A site built from nonpolar strands and an adjoining loop poses a double chemical problem: a binder must cover leucine, isoleucine and aromatic side chains while also offering hydrogen-bond partners to exposed backbone. The target here, an AraC-type arabinose-binding/dimerisation domain-containing protein, presented such a surface to a helical minibinder of 69 residues. All structures and all verdicts on binding came from prediction, and none from measurement.

The target sequence was: MLDIILRHFESPDETREFSKGRFDIVTVGGTTLGKASYQPGWKWSVDIGPAIGETYCSVEHLGLVLAGHATAAFQDGRVYDLTEGTIFYIPPEPHDSWVVGEDPYVSLHFLGAGSYAR

The starting binder was: GPPPLSDEQLADAFLIFIELVVRRGSLSEREFAEEARRRAGIDDDDEVRYLLTAEGKRAMFRAWQRANQ

Co-folded model of the target and the binder:
Amino acid sequence: MLDIILRHFESPDETREFSKGRFDIVTVGGTTLGKASYQPGWKWSVDIGPAIGETYCSVEHLGLVLAGHATAAFQDGRVYDLTEGTIFYIPPEPHDSWVVGEDPYVSLHFLGAGSYAR
Amino acid sequence: GPPPLSDEQLADAFLIFIELVVRRGSLSEREFAEEARRRAGIDDDDEVRYLLTAEGKRAMFRAWQRANQ
Repeated sequence: MLDIILRHFESPDETREFSKGRFDIVTVGGTTLGKASYQPGWKWSVDIGPAIGETYCSVEHLGLVLAGHATAAFQDGRVYDLTEGTIFYIPPEPHDSWVVGEDPYVSLHFLGAGSYAR
Repeated sequence: GPPPLSDEQLADAFLIFIELVVRRGSLSEREFAEEARRRAGIDDDDEVRYLLTAEGKRAMFRAWQRANQ
């Protein structure tokens, strides 16, 4: 029998704050979910990486973009746009990411949230 | 043991999972199990627990991706 466990991102179990952004984490039973909120000008290798001693992110992601526009950029030069309504899967390969334009970016994260930004 | 979940069940479960997280801003495992049973015929609590693991989430995504090619 599964337990009733309710969590909300407005009252997260943990928040990781960094320059121009935050990542809110909730744990529901045996699963962890995240919500990323990034401001214009945010770039992973600038605003998160230095705070945790990394140049690039290597976390596996599965998620959904709720608002705004960001990128996932890989070492071989591939760059993918992440826009509202996109379901994205990012393998655990080194990547950078940045917000595009003047609107805030928001995404939900279904995989990788517990490991993200340490 | 129970038969493996079909691609159709996995893809449906993925959409249910997304809908619940988006609507609630969170997840209720019991609500997910109830909707998975009603909408995808996923009746076993162990199958629901599997779906919420990293491997289960990958499987749901891959099945959804195949269904939307």

In the starting model, binder F17, I18 and V21 in helix 1 gathered around target F110, while binder F14, F61 and W64 covered a patch formed by target L62, I87 and Y89. The binder loop after helix 1 ran alongside target R7 to F9. Each candidate was made from the running best, initially this design, and compared with it. Edits always refer to the binder.

The first candidate, R49K/F61A, changed a helix 3 arginine resting on target L2 and the helix 4 phenylalanine covering target L62, I87 and Y89. It was predicted to be severely damaging, and no reliable binding pose emerged. Removing the ring plausibly left the nonpolar patch uncovered, although a contribution from R49K could not be excluded.

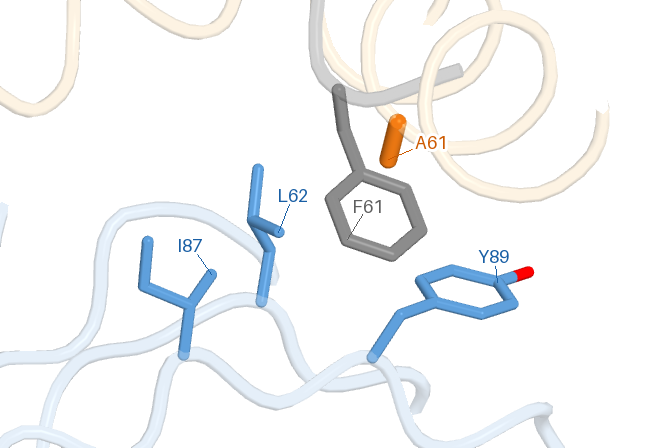
F61A is shown with target L62, I87 and Y89, with the old side chain gray, the new one orange and target residues blue. Here and below, any dashes link polar atoms that lie close in one sampled model; a bond that most other predictions lack is treated as absent in the text.

V22I/R58M enlarged a helix 1 valine that grazed target L64, L66 and L108, and replaced the helix 4 arginine salt-bridged to target E60. The pair was predicted to be highly damaging, leaving the binder's placement uncertain. Methionine cannot pair with a carboxylate as arginine does, and isoleucine may have crowded the target leucines.

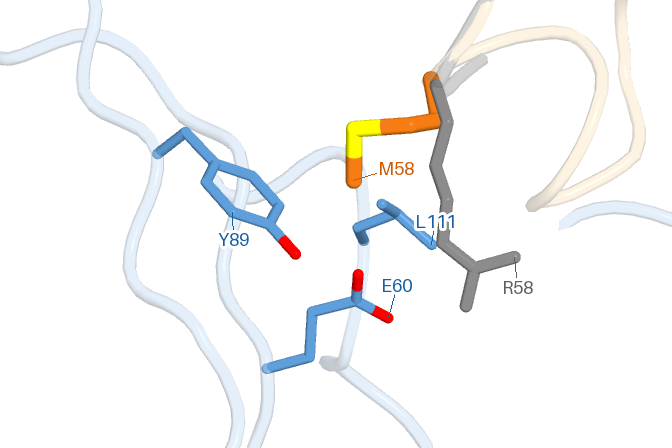
R58M is overlaid on the earlier design's pose beside target E60, Y89 and L111.

In V22L/S26R, the same valine changed together with a loop serine that lay against target R7 and hydrogen-bonded to its backbone. The prediction was strongly damaging, with no dependable complex. An arginine next to target R7 could bring both crowding and charge repulsion, but its effect was not separable from that of the leucine.

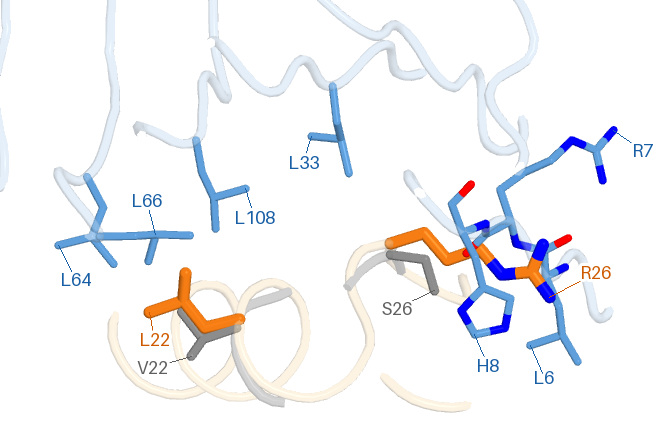
V22L/S26R is overlaid on the earlier pose with target L6, R7, H8, L33, L64, L66 and L108.

S26G/R37A removed the serine side chain from beside target R7 and shortened a helix 2 arginine that had no persistent target contact. This candidate was predicted to be severely damaging and could not be placed with confidence. The contacts did not reveal which edit was responsible; R37 may have mattered within the binder's own fold.

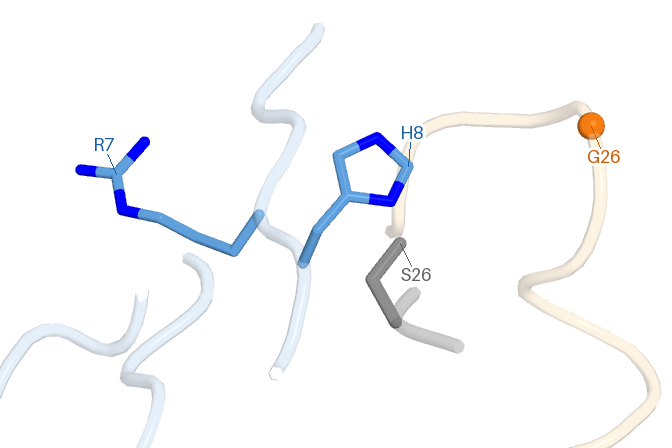
S26G is superimposed on the earlier pose near target R7 and H8.

Both edits of D45S/R49F fell in helix 3, where the aspartate hydrogen-bonded to the backbone of target M1 and the arginine leaned on target L2. Together they were predicted to be very damaging, and the pose became unreliable. Although phenylalanine suits a leucine partner in principle, replacing opposite charges one turn apart might have unsettled the helix.

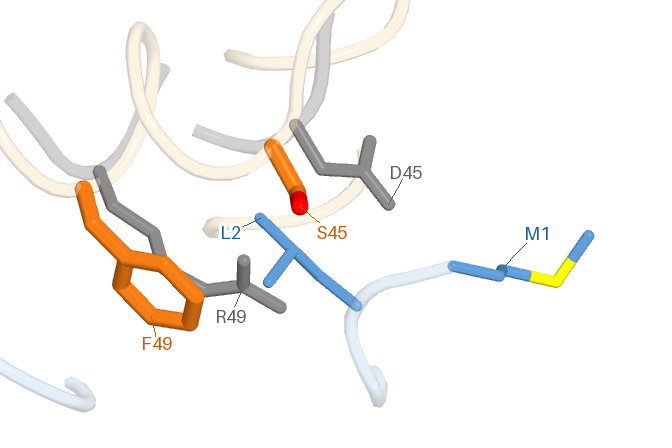
D45S/R49F is shown with target M1 and L2.

V22F/S28I altered two lightly engaged residues, the valine near target L64, L66 and L108 and a loop serine skimming target I5 and L6. The computed effect was heavily damaging, without a credible pose. Every enlargement of binder V22 had now fared badly, suggesting limited room there, though each came with another edit.

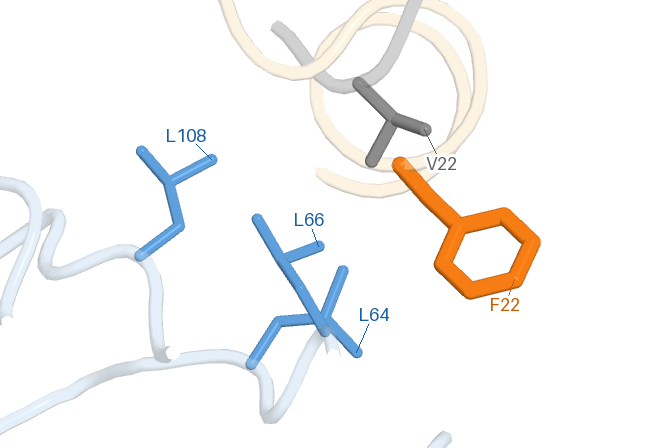
V22F is shown among target L64, L66 and L108.

F17A/E29D took away a helix 1 ring that lay on target F110 and shortened a helix 2 glutamate hydrogen-bonded to the backbone of target G30. It was predicted to be severely damaging. No trustworthy complex remained to inspect, but lost aromatic packing was a likely cause, perhaps compounded by the shorter reach of aspartate.

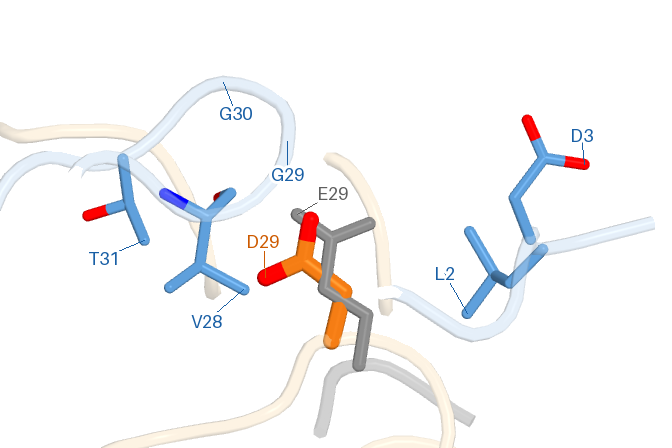
E29D is overlaid on the earlier pose with target L2, D3, V28, G29, G30 and T31.

In G25V/K57Y, the original loop glycine shared a backbone hydrogen bond with target F9. The helix 4 lysine hydrogen-bonded to target T31 and the backbone of target F110, and lay along target L111. Replacing both was predicted to be strongly damaging, and the binding mode was unresolved. Valine restricts backbone shapes open to glycine, and tyrosine cannot mimic a flexible chain tipped with an ammonium group, so either edit could have been responsible.

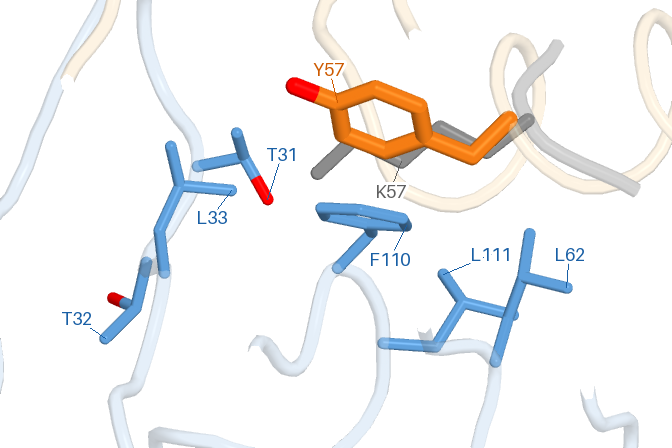
K57Y is shown with target T31, T32, L33, L62, F110 and L111.

S26L/S28T exchanged both loop serines, the first bonded to the backbone of target R7 and the second brushing target I5 and L6. The result was predicted to be highly damaging, again with no settled pose. Added bulk may have kept the binder loop from approaching the target backbone.

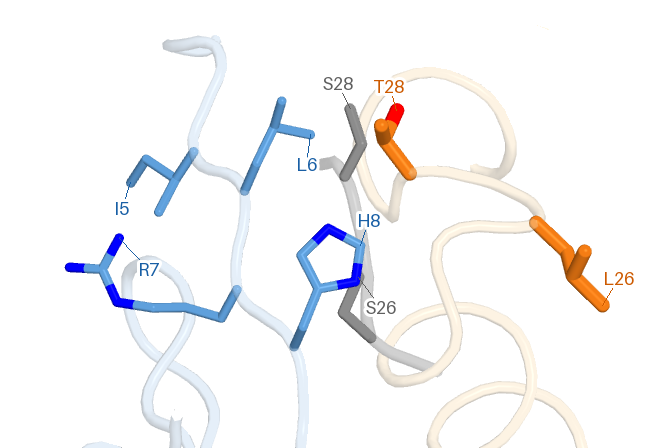
S26L/S28T is superimposed on the earlier pose beside target I5, L6, R7 and H8.

R24M/F61L changed the arginine at the end of helix 1, whose backbone hydrogen-bonded to target H8, and the ring over target L62, I87 and Y89. It was predicted to be severely damaging and gave no reliable arrangement. Taken with F61A, this suggested that the patch needed a broad aromatic face, although neither edit was examined alone.

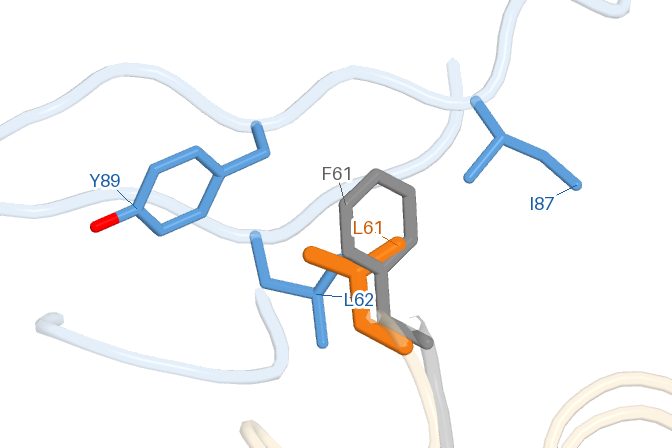
F61L is shown against target L62, I87 and Y89.

I18V/A54D trimmed a helix 1 isoleucine in contact with target F110 and replaced a helix 4 alanine that scarcely reached target L111. This candidate was predicted to be strongly advantageous and became the running best. Binder V18 still met target F110, while binder D54 now rested against target L111. The smaller valine may have let helix 1 seat more comfortably, and aspartate may have steadied the start of helix 4 while adding contact. Both edits were carried forward, with their separate contributions unknown.

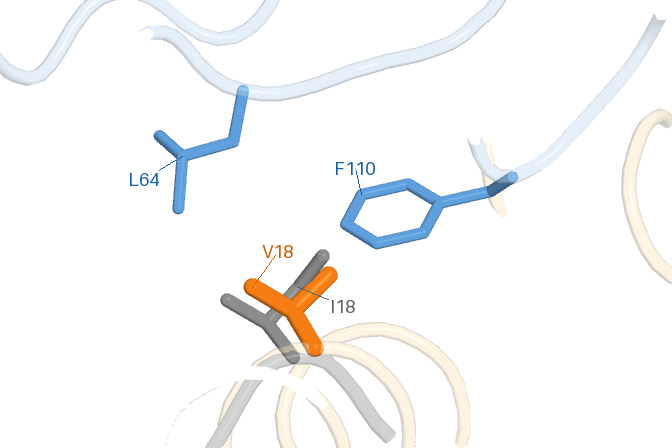
I18V is shown with target L64 and F110.

On this new background, R24N/S28D replaced the arginine whose backbone bonded to target H8 and the serine that lightly met target I4, I5, L6 and V28. The pair was predicted to be damaging. Binder N24 only grazed target H8, without the hydrogen bond, and binder D28 stayed loosely against target I4, I5 and L6. Binder K57 also shifted its packing from target L111 to F110. The lost bond and a carboxylate among nonpolar side chains were both plausible costs.

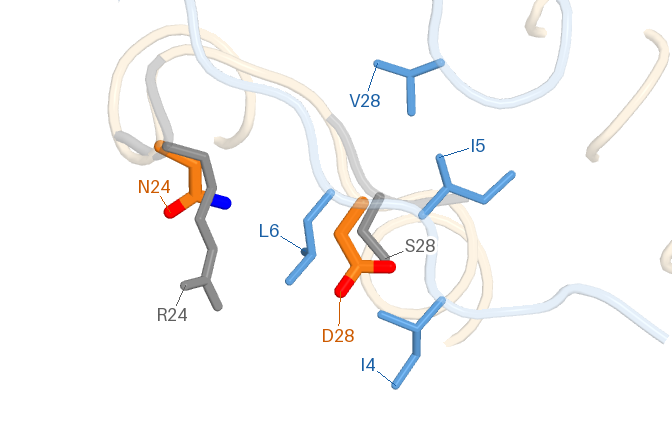
R24N/S28D is shown with target I4, I5, L6 and V28.

S26E/D45F altered the serine bonded to the backbone of target R7 and the helix 3 aspartate, which in the running best lay against target L2. The prediction was very damaging, and the binder could not be positioned reliably. As with arginine and leucine, glutamate may have been too large for binder position 26, though the new phenylalanine could have shared the blame.

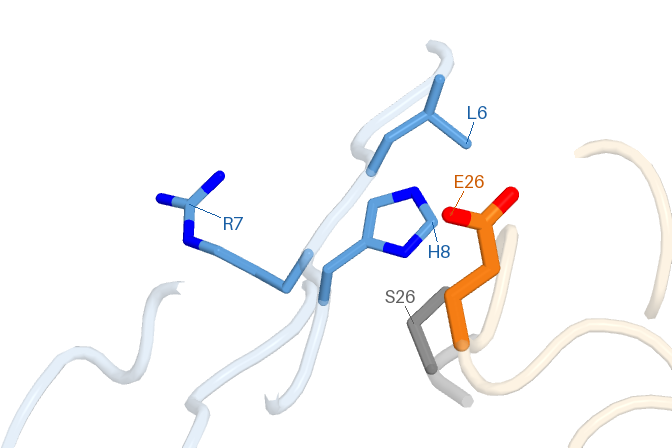
S26E is shown near target L6, R7 and H8.

F17L/D45W substituted the ring on target F110 and the aspartate on target L2, a combination predicted to be damaging. Each new side chain kept its predecessor's partner, and binder V21 gained contact with target L108, but binder V48 and R49 both lost target L2. Tryptophan may have displaced its neighbours, and leucine may have matched the target ring less well than phenylalanine.

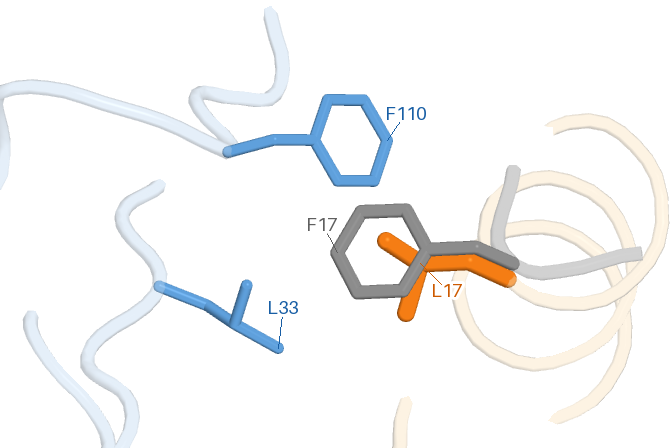
F17L is shown beside target L33 and F110.

L20A/S26G shortened a helix 1 leucine with no lasting target contact and removed the serine side chain that bonded to the backbone of target R7. It was predicted to be advantageous, and both edits joined the running best. Binder A20 still had no steady partner, and G26 only skimmed target R7, H8, F9 and L33. The gains lay nearby: binder L27 formed a backbone-to-backbone hydrogen bond with target R7, binder R24 reached target L6, and binder E29 met target V28.

Glycine probably let the loop adjust so that the main chain took over the serine's role, although L20A may also have helped. S26G had fared very badly alongside R37A in the starting design, so its partner edit or its background evidently mattered.

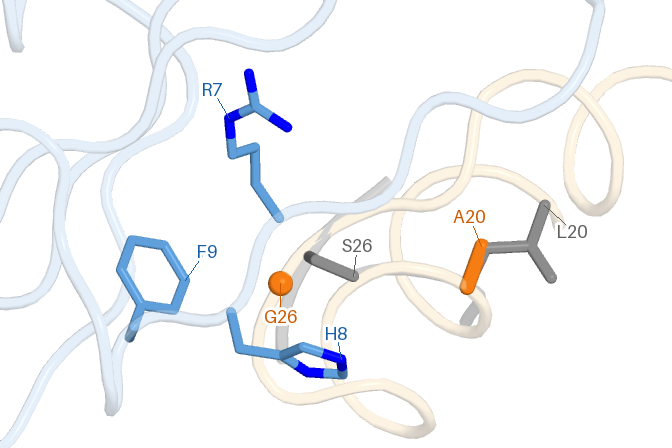
L20A/S26G is shown with target R7, H8 and F9.

R24K/G26Q replaced the arginine that now touched target L6 and bonded to target H8, along with the new glycine near target R7 to F9. These edits were predicted to be severely damaging. Binder K24 kept the backbone bond to target H8 but not the contact with target L6, and binder Q26 lay against target H8. Binder L27 lost its bond to target R7, and binder E29 its packing on target L2. This supported the inference that a large side chain at position 26 obstructed backbone pairing.

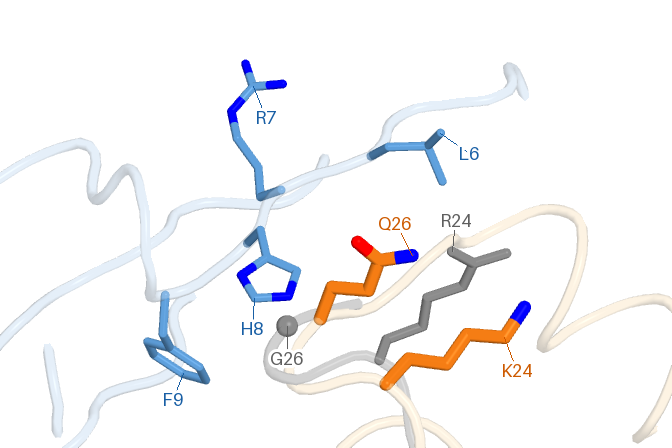
R24K/G26Q is shown with target L6, R7, H8 and F9.

D45Q/R58I neutralised the aspartate resting on target L2 and the arginine paired with target E60. The change was predicted to be damaging. Binder Q45 had no stable contact, binder I58 settled on target L111, and binder E29 parted from target L2. The new nonpolar contact apparently did not repay the loss of the salt bridge and the thinner cover on target L2.

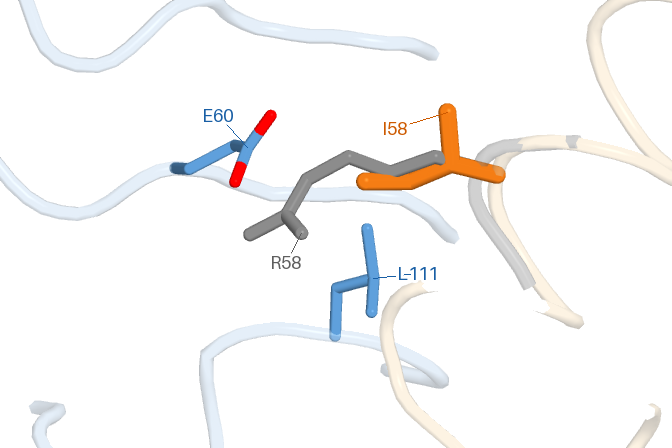
R58I is shown with target E60 and L111.

F17D/L27A replaced the ring on target F110 and a loop leucine that lay against target V28 and L33 while its backbone bonded to target R7. It was predicted to be highly damaging, and no convincing pose was found. Burying a carboxylate against an aromatic face would probably be costly, and alanine would leave much of the leucine's space empty.

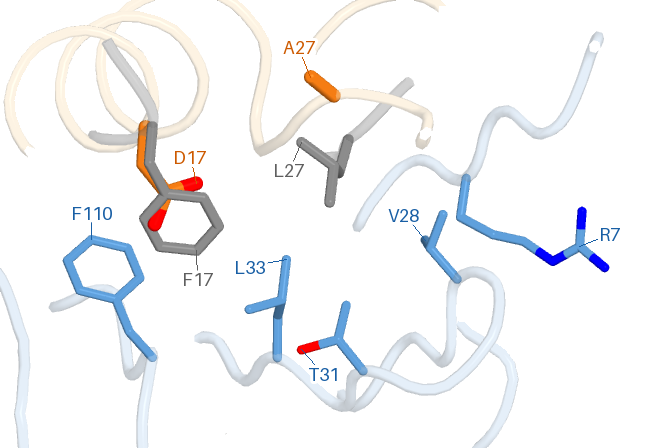
F17D/L27A is overlaid on the earlier pose with target R7, V28, T31, L33 and F110.

The best design overall was therefore I18V/L20A/S26G/A54D. Its interface was modelled with confidence, and its edits together were predicted to be strongly advantageous relative to the start.

Its sequence was: GPPPLSDEQLADAFLIFVEAVVRRGGLSEREFAEEARRRAGIDDDDEVRYLLTDEGKRAMFRAWQRANQ

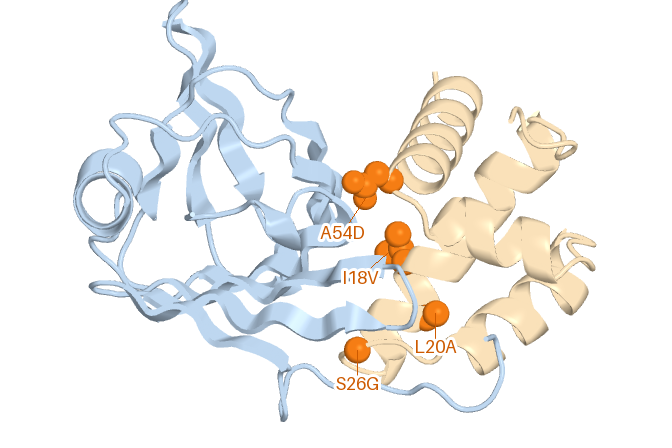
The whole final complex is shown with the target pale blue, the binder pale orange and side chains that differ from the start as orange spheres.

Against this target, the predictions favored broad nonpolar cover of the strands. Binder F17, V18 and V21 surrounded target F110, binder F14, F61 and W64 covered the patch around target I87, and binder L27 lay over target V28 and L33. Aromatic rings appeared preferable at binder positions 17 and 61, and compact valines at 18 and 22. In helix 4, the favored arrangement placed binder D54 on target L111, binder K57 within hydrogen-bonding reach of target T31 and the F110 backbone, and binder R58 opposite target E60.

Along the target's N-terminal loop, the predictions favored close backbone pairing through binder R24, G25 and L27, with glycine at position 26 in the company of A20, while binder E29, D45 and V48 enclosed target L2. They disfavored larger side chains at binder positions 22 and 26, smaller ones at 17 and 61, and replacement of R24, D45, K57 or R58. Because every edit came in a pair, these preferences remained inferences, but together they pointed to a binder that keeps its aromatic rings and charged anchors and leaves its loop room to lie against the target backbone.